# A nanobody against a clostridial phage gp6-like head-tail connector protein

The nanobody covered a mostly helical surface of the phage gp6-like head-tail connector protein from Clostridia, where charged and hydrophobic side chains lay next to a loop near the end of the chain. All structures and binding outcomes described here were predicted by computer, and none was measured.

Target sequence: MAYATYDFYQESFGGNAISQADFDRFAKRASEYLDLVTHGRAAFYWDDEDLVKKACCAVAEAIKINEEGGGVVAESVGKITRNYAAGITNTPNEEERLSIAVCRYLLPTGLLYLGV

Starting nanobody: QLQLVESGGGLVQPGGSLRLSCEASGSTEKIIIMAWYRQAPGKQRELVAWIDNGGETQYADSVKGRFTISRDNAKNTVYLQMNSLRPEDTAIYYCAAVQVIRGLLAIHWGKGTPVTVSS

In silico complex, binder last:
């Protein structure tokens, strides 16, 4: 089960980078990542429910970018290149993309604070 | 070990300005975000502003247009320029850094620097 629906993604988040056919797959993976970094606490955050849903959408888009070679930092100028990363294991840039997507929406929530 | 040291707090009159600094030292690799939070007496700590390692910023609505966060990556230092200060800005201001460690996020806190806005 994912924190965000495609309807929320399209209407409230305003996303257009993920098709309806693919959304559930990426949203499920994004929700698993949110549970990992919040130690499952995201499921019980109700102060502003849209923040968790928006985090899910943002991470879903980040996962899609990573899967489609968003981890490639080398570019070709005047030549063809096929050096896209598959996204199976996250590179440092891929980890940063996921982490920033989470932080953009969850830093205000306290869900990322683990101090006791 | 990552350490965060704030400076620049103090007493200021309404309408005045202060510039806070926070220097990160020690294990500073993979810091992806530096942020300012504040906590007024009897209130929960709230996010004020953050800046990521690409320079993108966000602000709490209550401070937009008055506060500016900036970062000097060469010095691992983040600044908060606070203009047009109001009594409701009175709080302890905390620097925070978000670090990626083995695919997880660690949030580190400074000791805080008090800011008092009063005539």
């Amino acid at each position: 089960m994912a924190y965000a629906t495609y309807d929320f993604y399209q209407e409230s988040f305003g996303g257009n980078a993920i098709s309806q056919a693919d959304f559930d797959r990426f949203a499920k993976r994004a929700s698993e990542y949110l549970d990992l970094v919040t130690h499952g606490r995201a499921a019980f955050y109700w102060d502003d429910e849209d923040l968790v849903k928006k985090a899910c959408c943002a991470v879903a888009e980040a996962i899609k970018i990573n899967e489609e070679g968003g981890g490639v930092v080398a570019e070709s100028v005047g030549k063809i290149t096929r050096n896209y990363a598959a996204g199976i294991t996250n590179t440092p840039n891929e980890e940063e993309r996921l982490s920033i997507a989470v932080c953009r929406y969850l830093l205000p929530t306290g869900l990322l604070y683990l101090g006791v | 070990q990552l350490q965060l040291v704030e400076s620049g707090g103090g007493l200021v009159q309404p309408g005045g300005s202060l510039r806070l600094s926070c220097e990160a030292s020690g294990s500073t690799e993979k810091i992806i975000i530096m942020a300012w939070y504040r906590q007024a007496p009897g209130k929960q700590r709230e996010l004020v502003a953050w800046i990521d390692n690409g320079g993108e910023t966000q602000y709490a609505d209550s401070v937009k247009g008055r506060f500016t966060i900036s970062r000097d990556n060469a010095k691992n230092t983040v600044y908060l320029q606070m203009n047009s200060l109001r009594p409701e800005d009175t709080a302890i201001y905390y620097c925070a850094a978000v670090q990626v460690i083995r695919g997880l996020l660690a949030i580190h806190w400074g000791k805080g620097t008090p800011v008092t806005v009063s005539s």

Residues are numbered sequentially along each chain, without an antibody numbering scheme. Each variant was made from, and compared with, the baseline, meaning the best design up to that point.

## CDR3 and its neighbours along the helices

N53E+L105S was expected to reduce affinity. In CDR2, N53 had hydrogen-bonded to target E96, while L105 in CDR3 had packed against target S99 and L112. The variant could not be placed reliably, but an acid facing another acid and the loss of a hydrophobic side chain were both plausible costs.

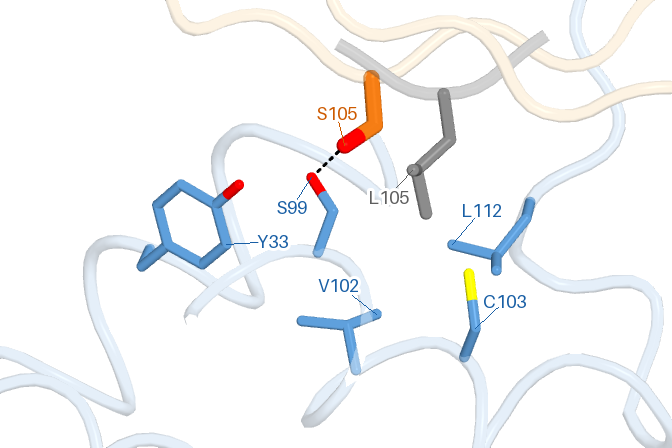
L105S near target S99, C103 and L112, with the old side chain in gray, the new one in orange and target residues in blue. Only one of the repeated predictions is pictured each time, with dashes for its possible hydrogen bonds; the text goes by what most predictions agree on, which may be fewer bonds.

With G103A+L105K, the modelled interface deteriorated sharply. Binder G103 had only grazed target Y33 and E95, and no dependable pose emerged afterwards. Alanine may have restricted the CDR3 backbone, or lysine may have brought a charge where leucine had met target L112.

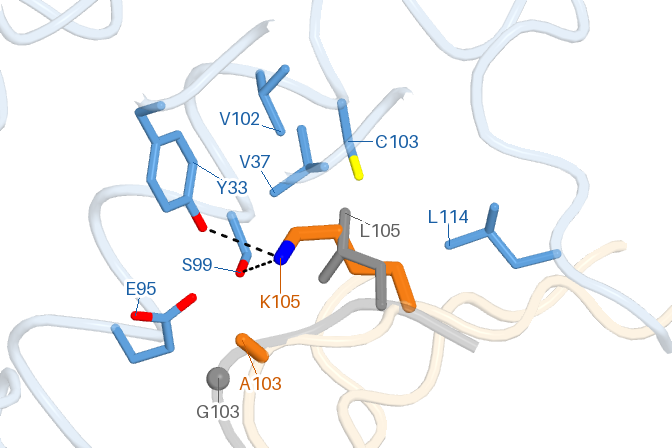
G103A and L105K beside target Y33, V37, E95 and S99.

I32F+L104R left predicted affinity essentially unchanged. In CDR1, I32 had touched target E96, S99 and I100, whereas phenylalanine kept only E96. In CDR3, arginine gave up the leucine's contact with target L36. The contacts did not explain why these losses were tolerated, and the baseline stayed as it was.

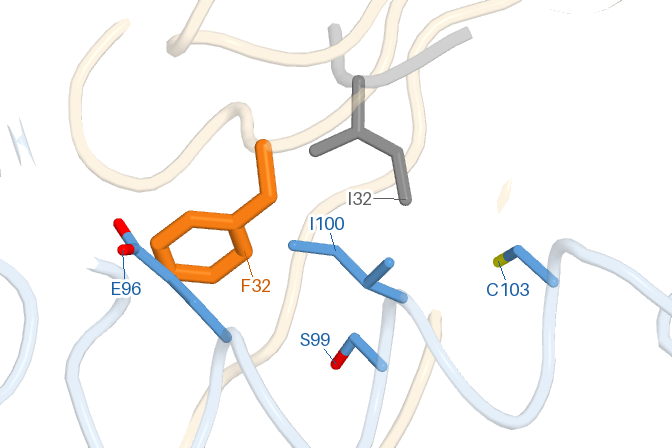
I32F with target E96, S99, I100 and C103.

The single CDR3 mutation V98Q made the modelled interface deteriorate. Valine had rested against target C103. The new pose was uncertain, but a longer, polar side chain probably suited this nonpolar spot poorly.

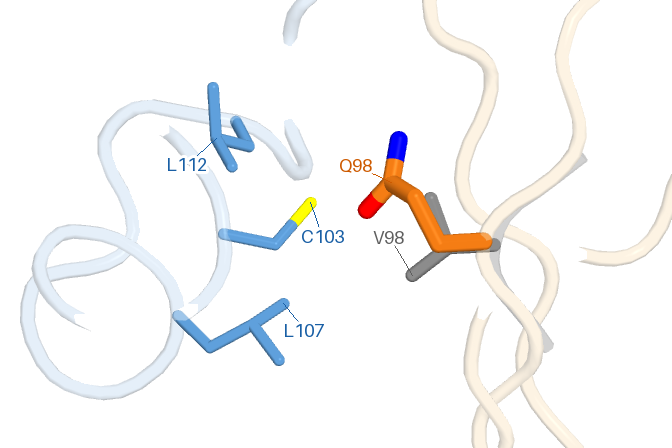
V98Q near target C103, L107 and L112.

## CDR1

K30N made no appreciable difference to the modelled interface and was not kept. Lysine had just brushed target E95, and asparagine formed no lasting contact, so there was apparently little to lose.

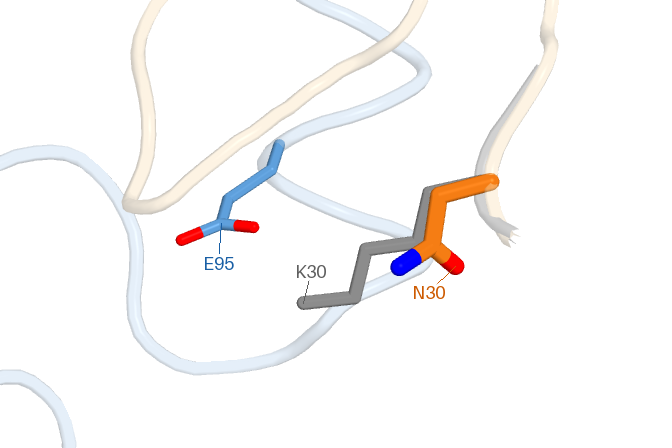
K30N beside target E95.

I32L+I33W was expected to reduce affinity greatly. Binder I32 had lain over target E96, S99 and I100, and I33 over target C103 and L107. No convincing pose remained. Tryptophan may have been too bulky, although its effect could not be separated from the leucine's.

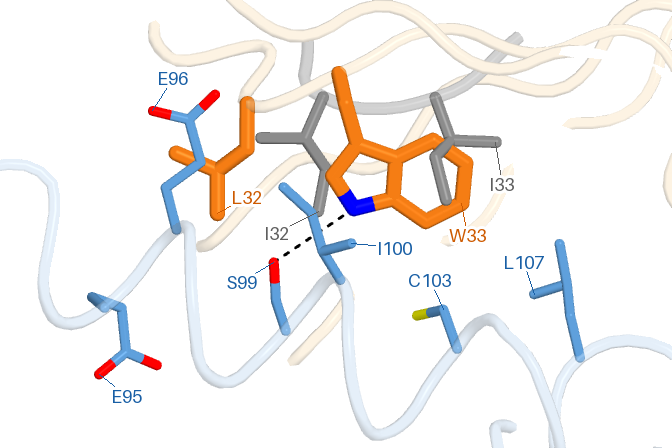
I32L and I33W with target E96, I100, C103 and L107.

At the same positions, I32Q+I33M also caused a severe deterioration of the modelled interface, again with no reliable pose. Both pairs removed two β-branched isoleucines, suggesting that compact hydrophobic shape mattered at one or both sites.

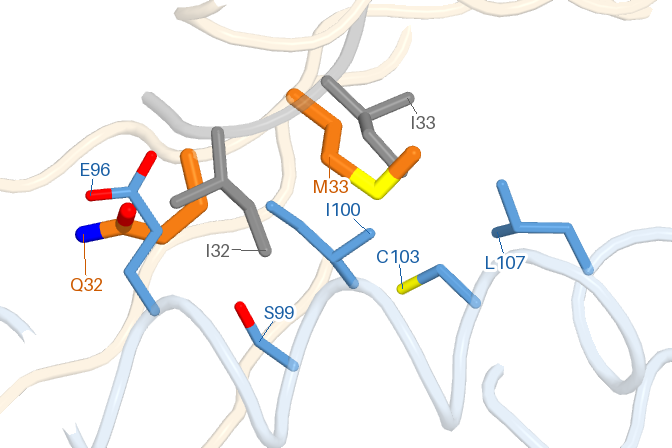
I32Q and I33M with target S99, I100, C103 and L107.

## The target's terminal loop and charged helical face

I107V, in CDR3, was expected to enhance affinity greatly and became the baseline. Valine touched target L112 and Y113 just as isoleucine had, and the gains appeared in the framework: binder Y37 reached target Y113, while R45 and W109 reached target V116. Trimming one carbon may have let the framework settle closer to the target's loop.

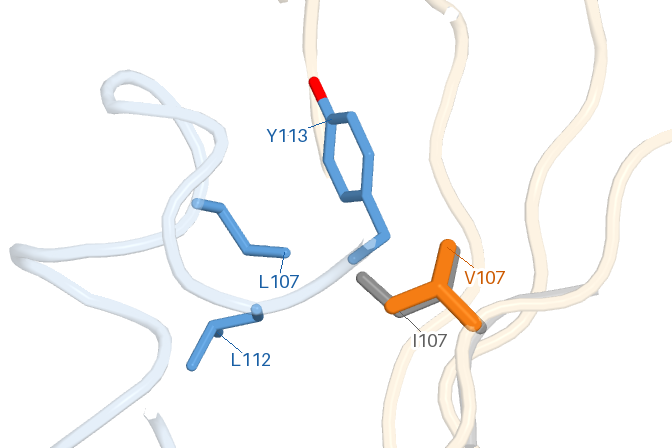
I107V with target L107, L112 and Y113.

On this baseline, the modelled interface deteriorated with K30V. A glancing contact with target E95 became an equally faint one with E96. Farther away, binder Y37 lost target Y113 and binder D52 lost target I100, hinting at a change in seating that the local contacts did not explain.

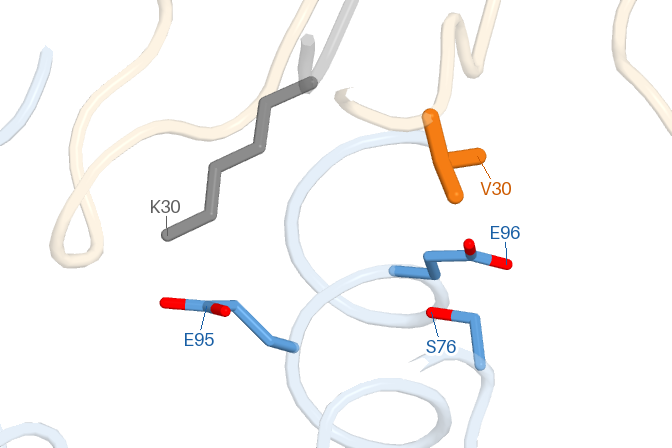
K30V near target S76, E95 and E96.

E56W, in CDR2, was expected to reduce affinity. The glutamate's salt bridge to target R104 gave way to simple packing, and binder D52 again lost target I100. An aromatic ring seemed a poor substitute for a polar partner to this arginine.

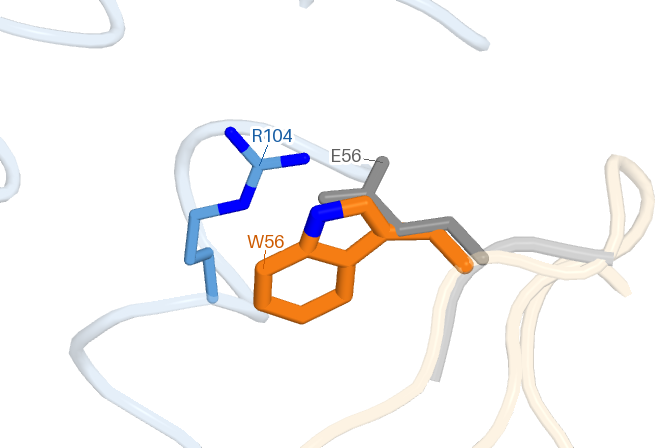
E56W beside target R104.

K30R+V107F improved the modelled interface, and both mutations were carried forward. Arginine formed salt bridges with target E95 and E96, packed against target P92 and hydrogen-bonded to its backbone, as its broad guanidinium group can serve several acceptors at once. Phenylalanine kept target L112 and Y113 and added target L107. Either mutation, or both, could have outweighed the lost contact between binder D52 and target I100.

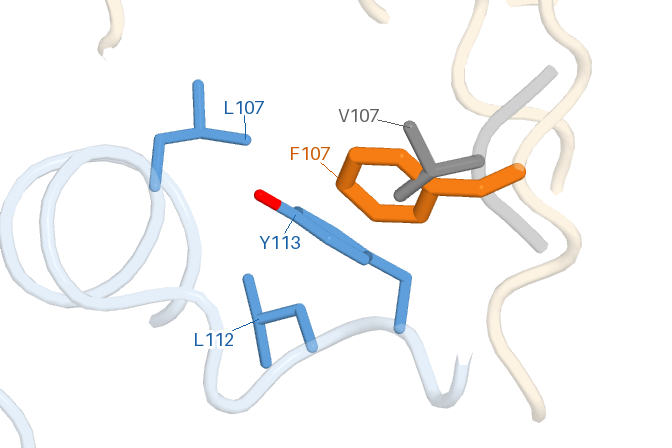
V107F with target L107, L112 and Y113.

Predicted affinity held steady with E56Q, which was not adopted. Glutamine replaced the salt bridge to target R104 with a hydrogen bond. Taken with the tryptophan result, this suggested that position 56 needed a polar interaction more than a charge.

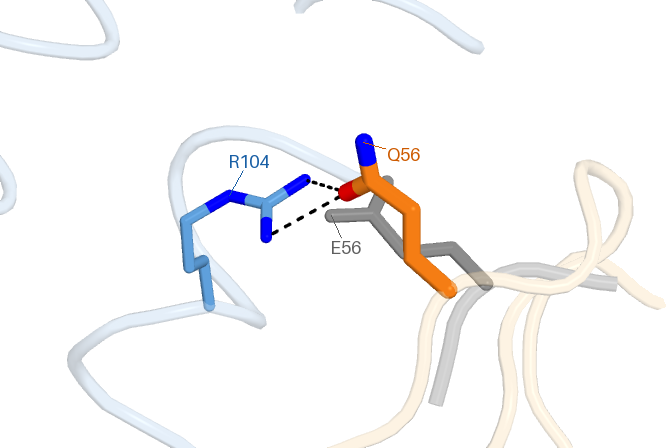
E56Q beside target R104.

## CDR3 between the helices and the loop

Q58D+L105P was expected to enhance affinity and became the baseline. In CDR2, Q58 had scarcely reached target R104, and aspartate made no stable contact. Proline retained the leucine's packing with target V37 and S99 but let go of L112. Elsewhere, binder D52 gained a salt bridge to target R104, V98 met target C103, and V100 met target E96. Proline may have stiffened CDR3 in a useful shape, though neither mutation was tested alone.

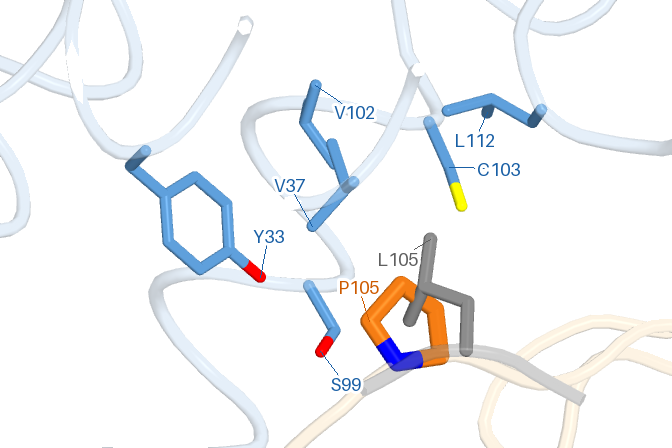
L105P among target Y33, V37, S99 and L112.

With I32L+F107A, the modelled interface deteriorated markedly. Leucine kept target E96 and I100 but lost S99. Alanine exchanged the aromatic packing for backbone hydrogen bonds with target Y113 and G115, and the pose shifted. Binder I33 moved from target C103 and L107 to I100, and binder Y37 lost its hydrogen bond to the target L107 backbone. New contacts, including binder Q1 with target V116, apparently did not compensate.

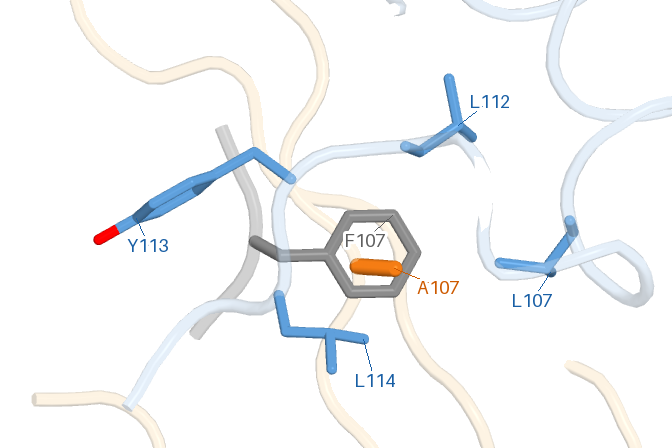
F107A with target L107, L112, Y113 and L114.

R30E+P105K was expected to reduce affinity. Neither new side chain held a steady contact, so the arginine's network around target E95 and E96 disappeared, along with the proline's packing on target V37 and S99. Binder D52 and L104 also lost their partners, although N53 gained a hydrogen bond to target E96. Charge repulsion at 30 and lost nonpolar packing at 105 were both reasonable explanations.

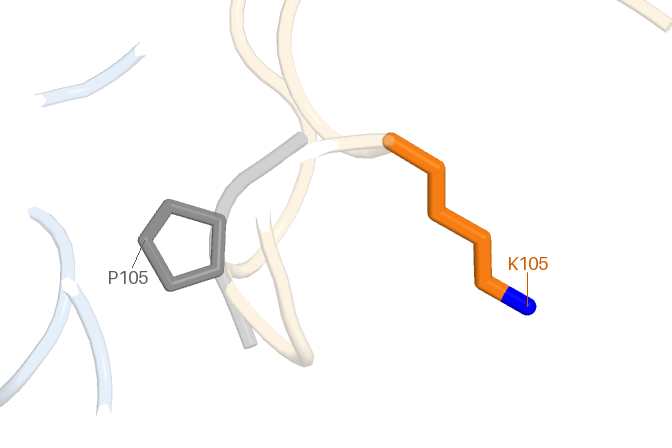
P105K, with the old binder laid onto the new pose and no target residue close enough to draw.

The modelled interface also deteriorated with G103R+F107I. Arginine packed against target E95, which glycine had only skimmed, while isoleucine kept target L112 and Y113 but fell short of target L107. Losing the ring's reach may have mattered, as may losing the flexible glycine.

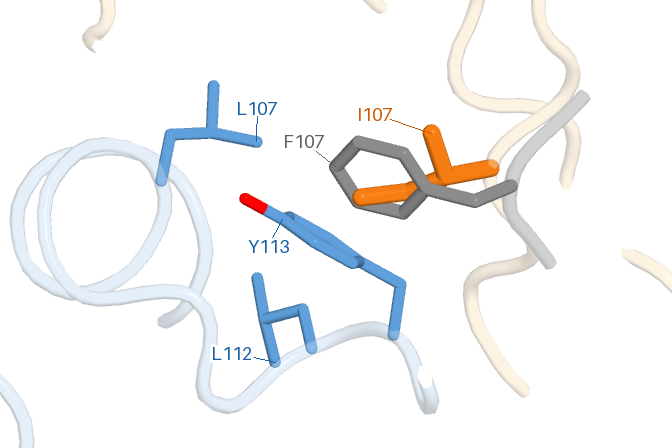
F107I with target L107, L112 and Y113.

## CDR2 and the surroundings of target R104

D52F+L104D was expected to reduce affinity. Phenylalanine packed on target I100 and R104 in place of the salt bridge. In CDR3, aspartate made only fleeting contacts around target L36, where leucine had packed. Binder R30 also lost its bridge to target E96, Y37 its hydrogen bond, and W50 its contact with target R104. Each mutation seemed mismatched, one removing a charge beside arginine and the other adding one beside hydrophobic residues.

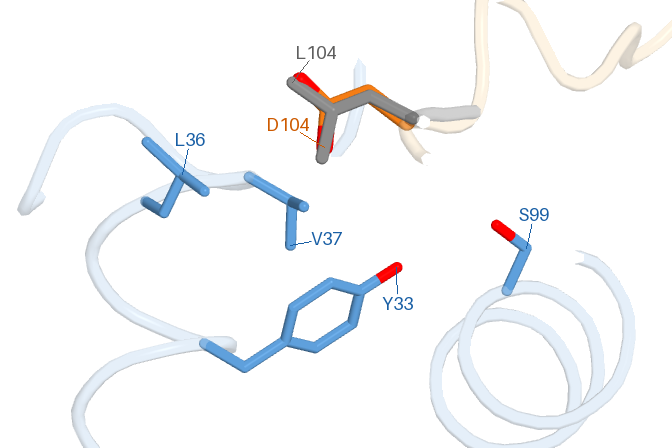
L104D near target Y33, L36, V37 and S99.

R30L+W50Q made the modelled interface deteriorate severely. Leucine merely leaned on target E96, without the arginine's polar bonds. Glutamine kept target L107 but lost the tryptophan's contact with R104, and the salt bridge from binder E56 went too. Weakening both charged sites together probably accounted for the size of the drop.

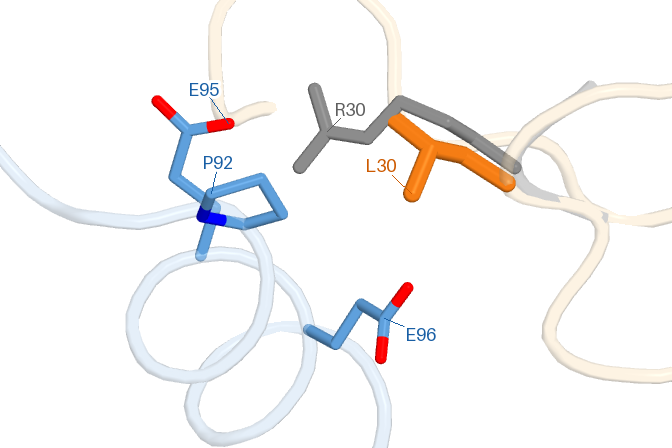
R30L with target P92, E95 and E96.

W50P alone was expected to reduce affinity. Proline still touched target L107 but no longer R104, and binder D52 and E56 both lost their salt bridges to that arginine. The indole may have held the arginine within reach of the acids, though proline could also have disturbed the backbone.

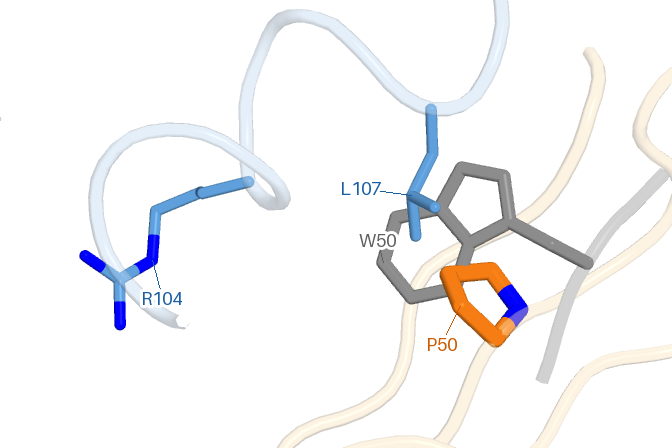
W50P with target R104 and L107.

## The interface as a whole

The best design carried K30R+Q58D+L105P+I107F. Its interface was modelled with confidence, and its predicted binding was far better than that of the start.

Final sequence: QLQLVESGGGLVQPGGSLRLSCEASGSTERIIIMAWYRQAPGKQRELVAWIDNGGETDYADSVKGRFTISRDNAKNTVYLQMNSLRPEDTAIYYCAAVQVIRGLPAFHWGKGTPVTVSS

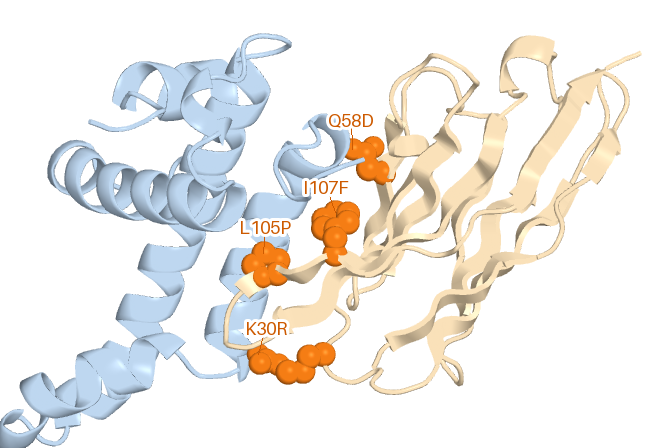
The final complex, with the target in pale blue, the binder in pale orange and side chains that differ from the start as orange spheres.

The predictions favored a hydrophobic centre over target C103 and L107, supplied by binder I33, L47, W50 and V98, with I32 alongside and Y37 bonded to the target backbone. Toward target L112 and Y113, binder position 107 did better with valine than isoleucine, and better again with phenylalanine when R30 came with it. Framework R45 and W109 extended the cover to target V116, while nonpolar L104 and P105 suited the patch at target L36 and V37.

Around that centre, the predictions favored complementary polar groups: arginine at binder position 30 for target E95 and E96, and, for target R104, tryptophan at 50, aspartate at 52 and glutamate or glutamine at 56. They argued against a polar residue at 98 or tryptophan at 56. On the less direct evidence of paired mutations, they also disfavored replacing isoleucines 32 and 33 together, serine or lysine at 105, an acid at 30 or 104, and alanine at 107.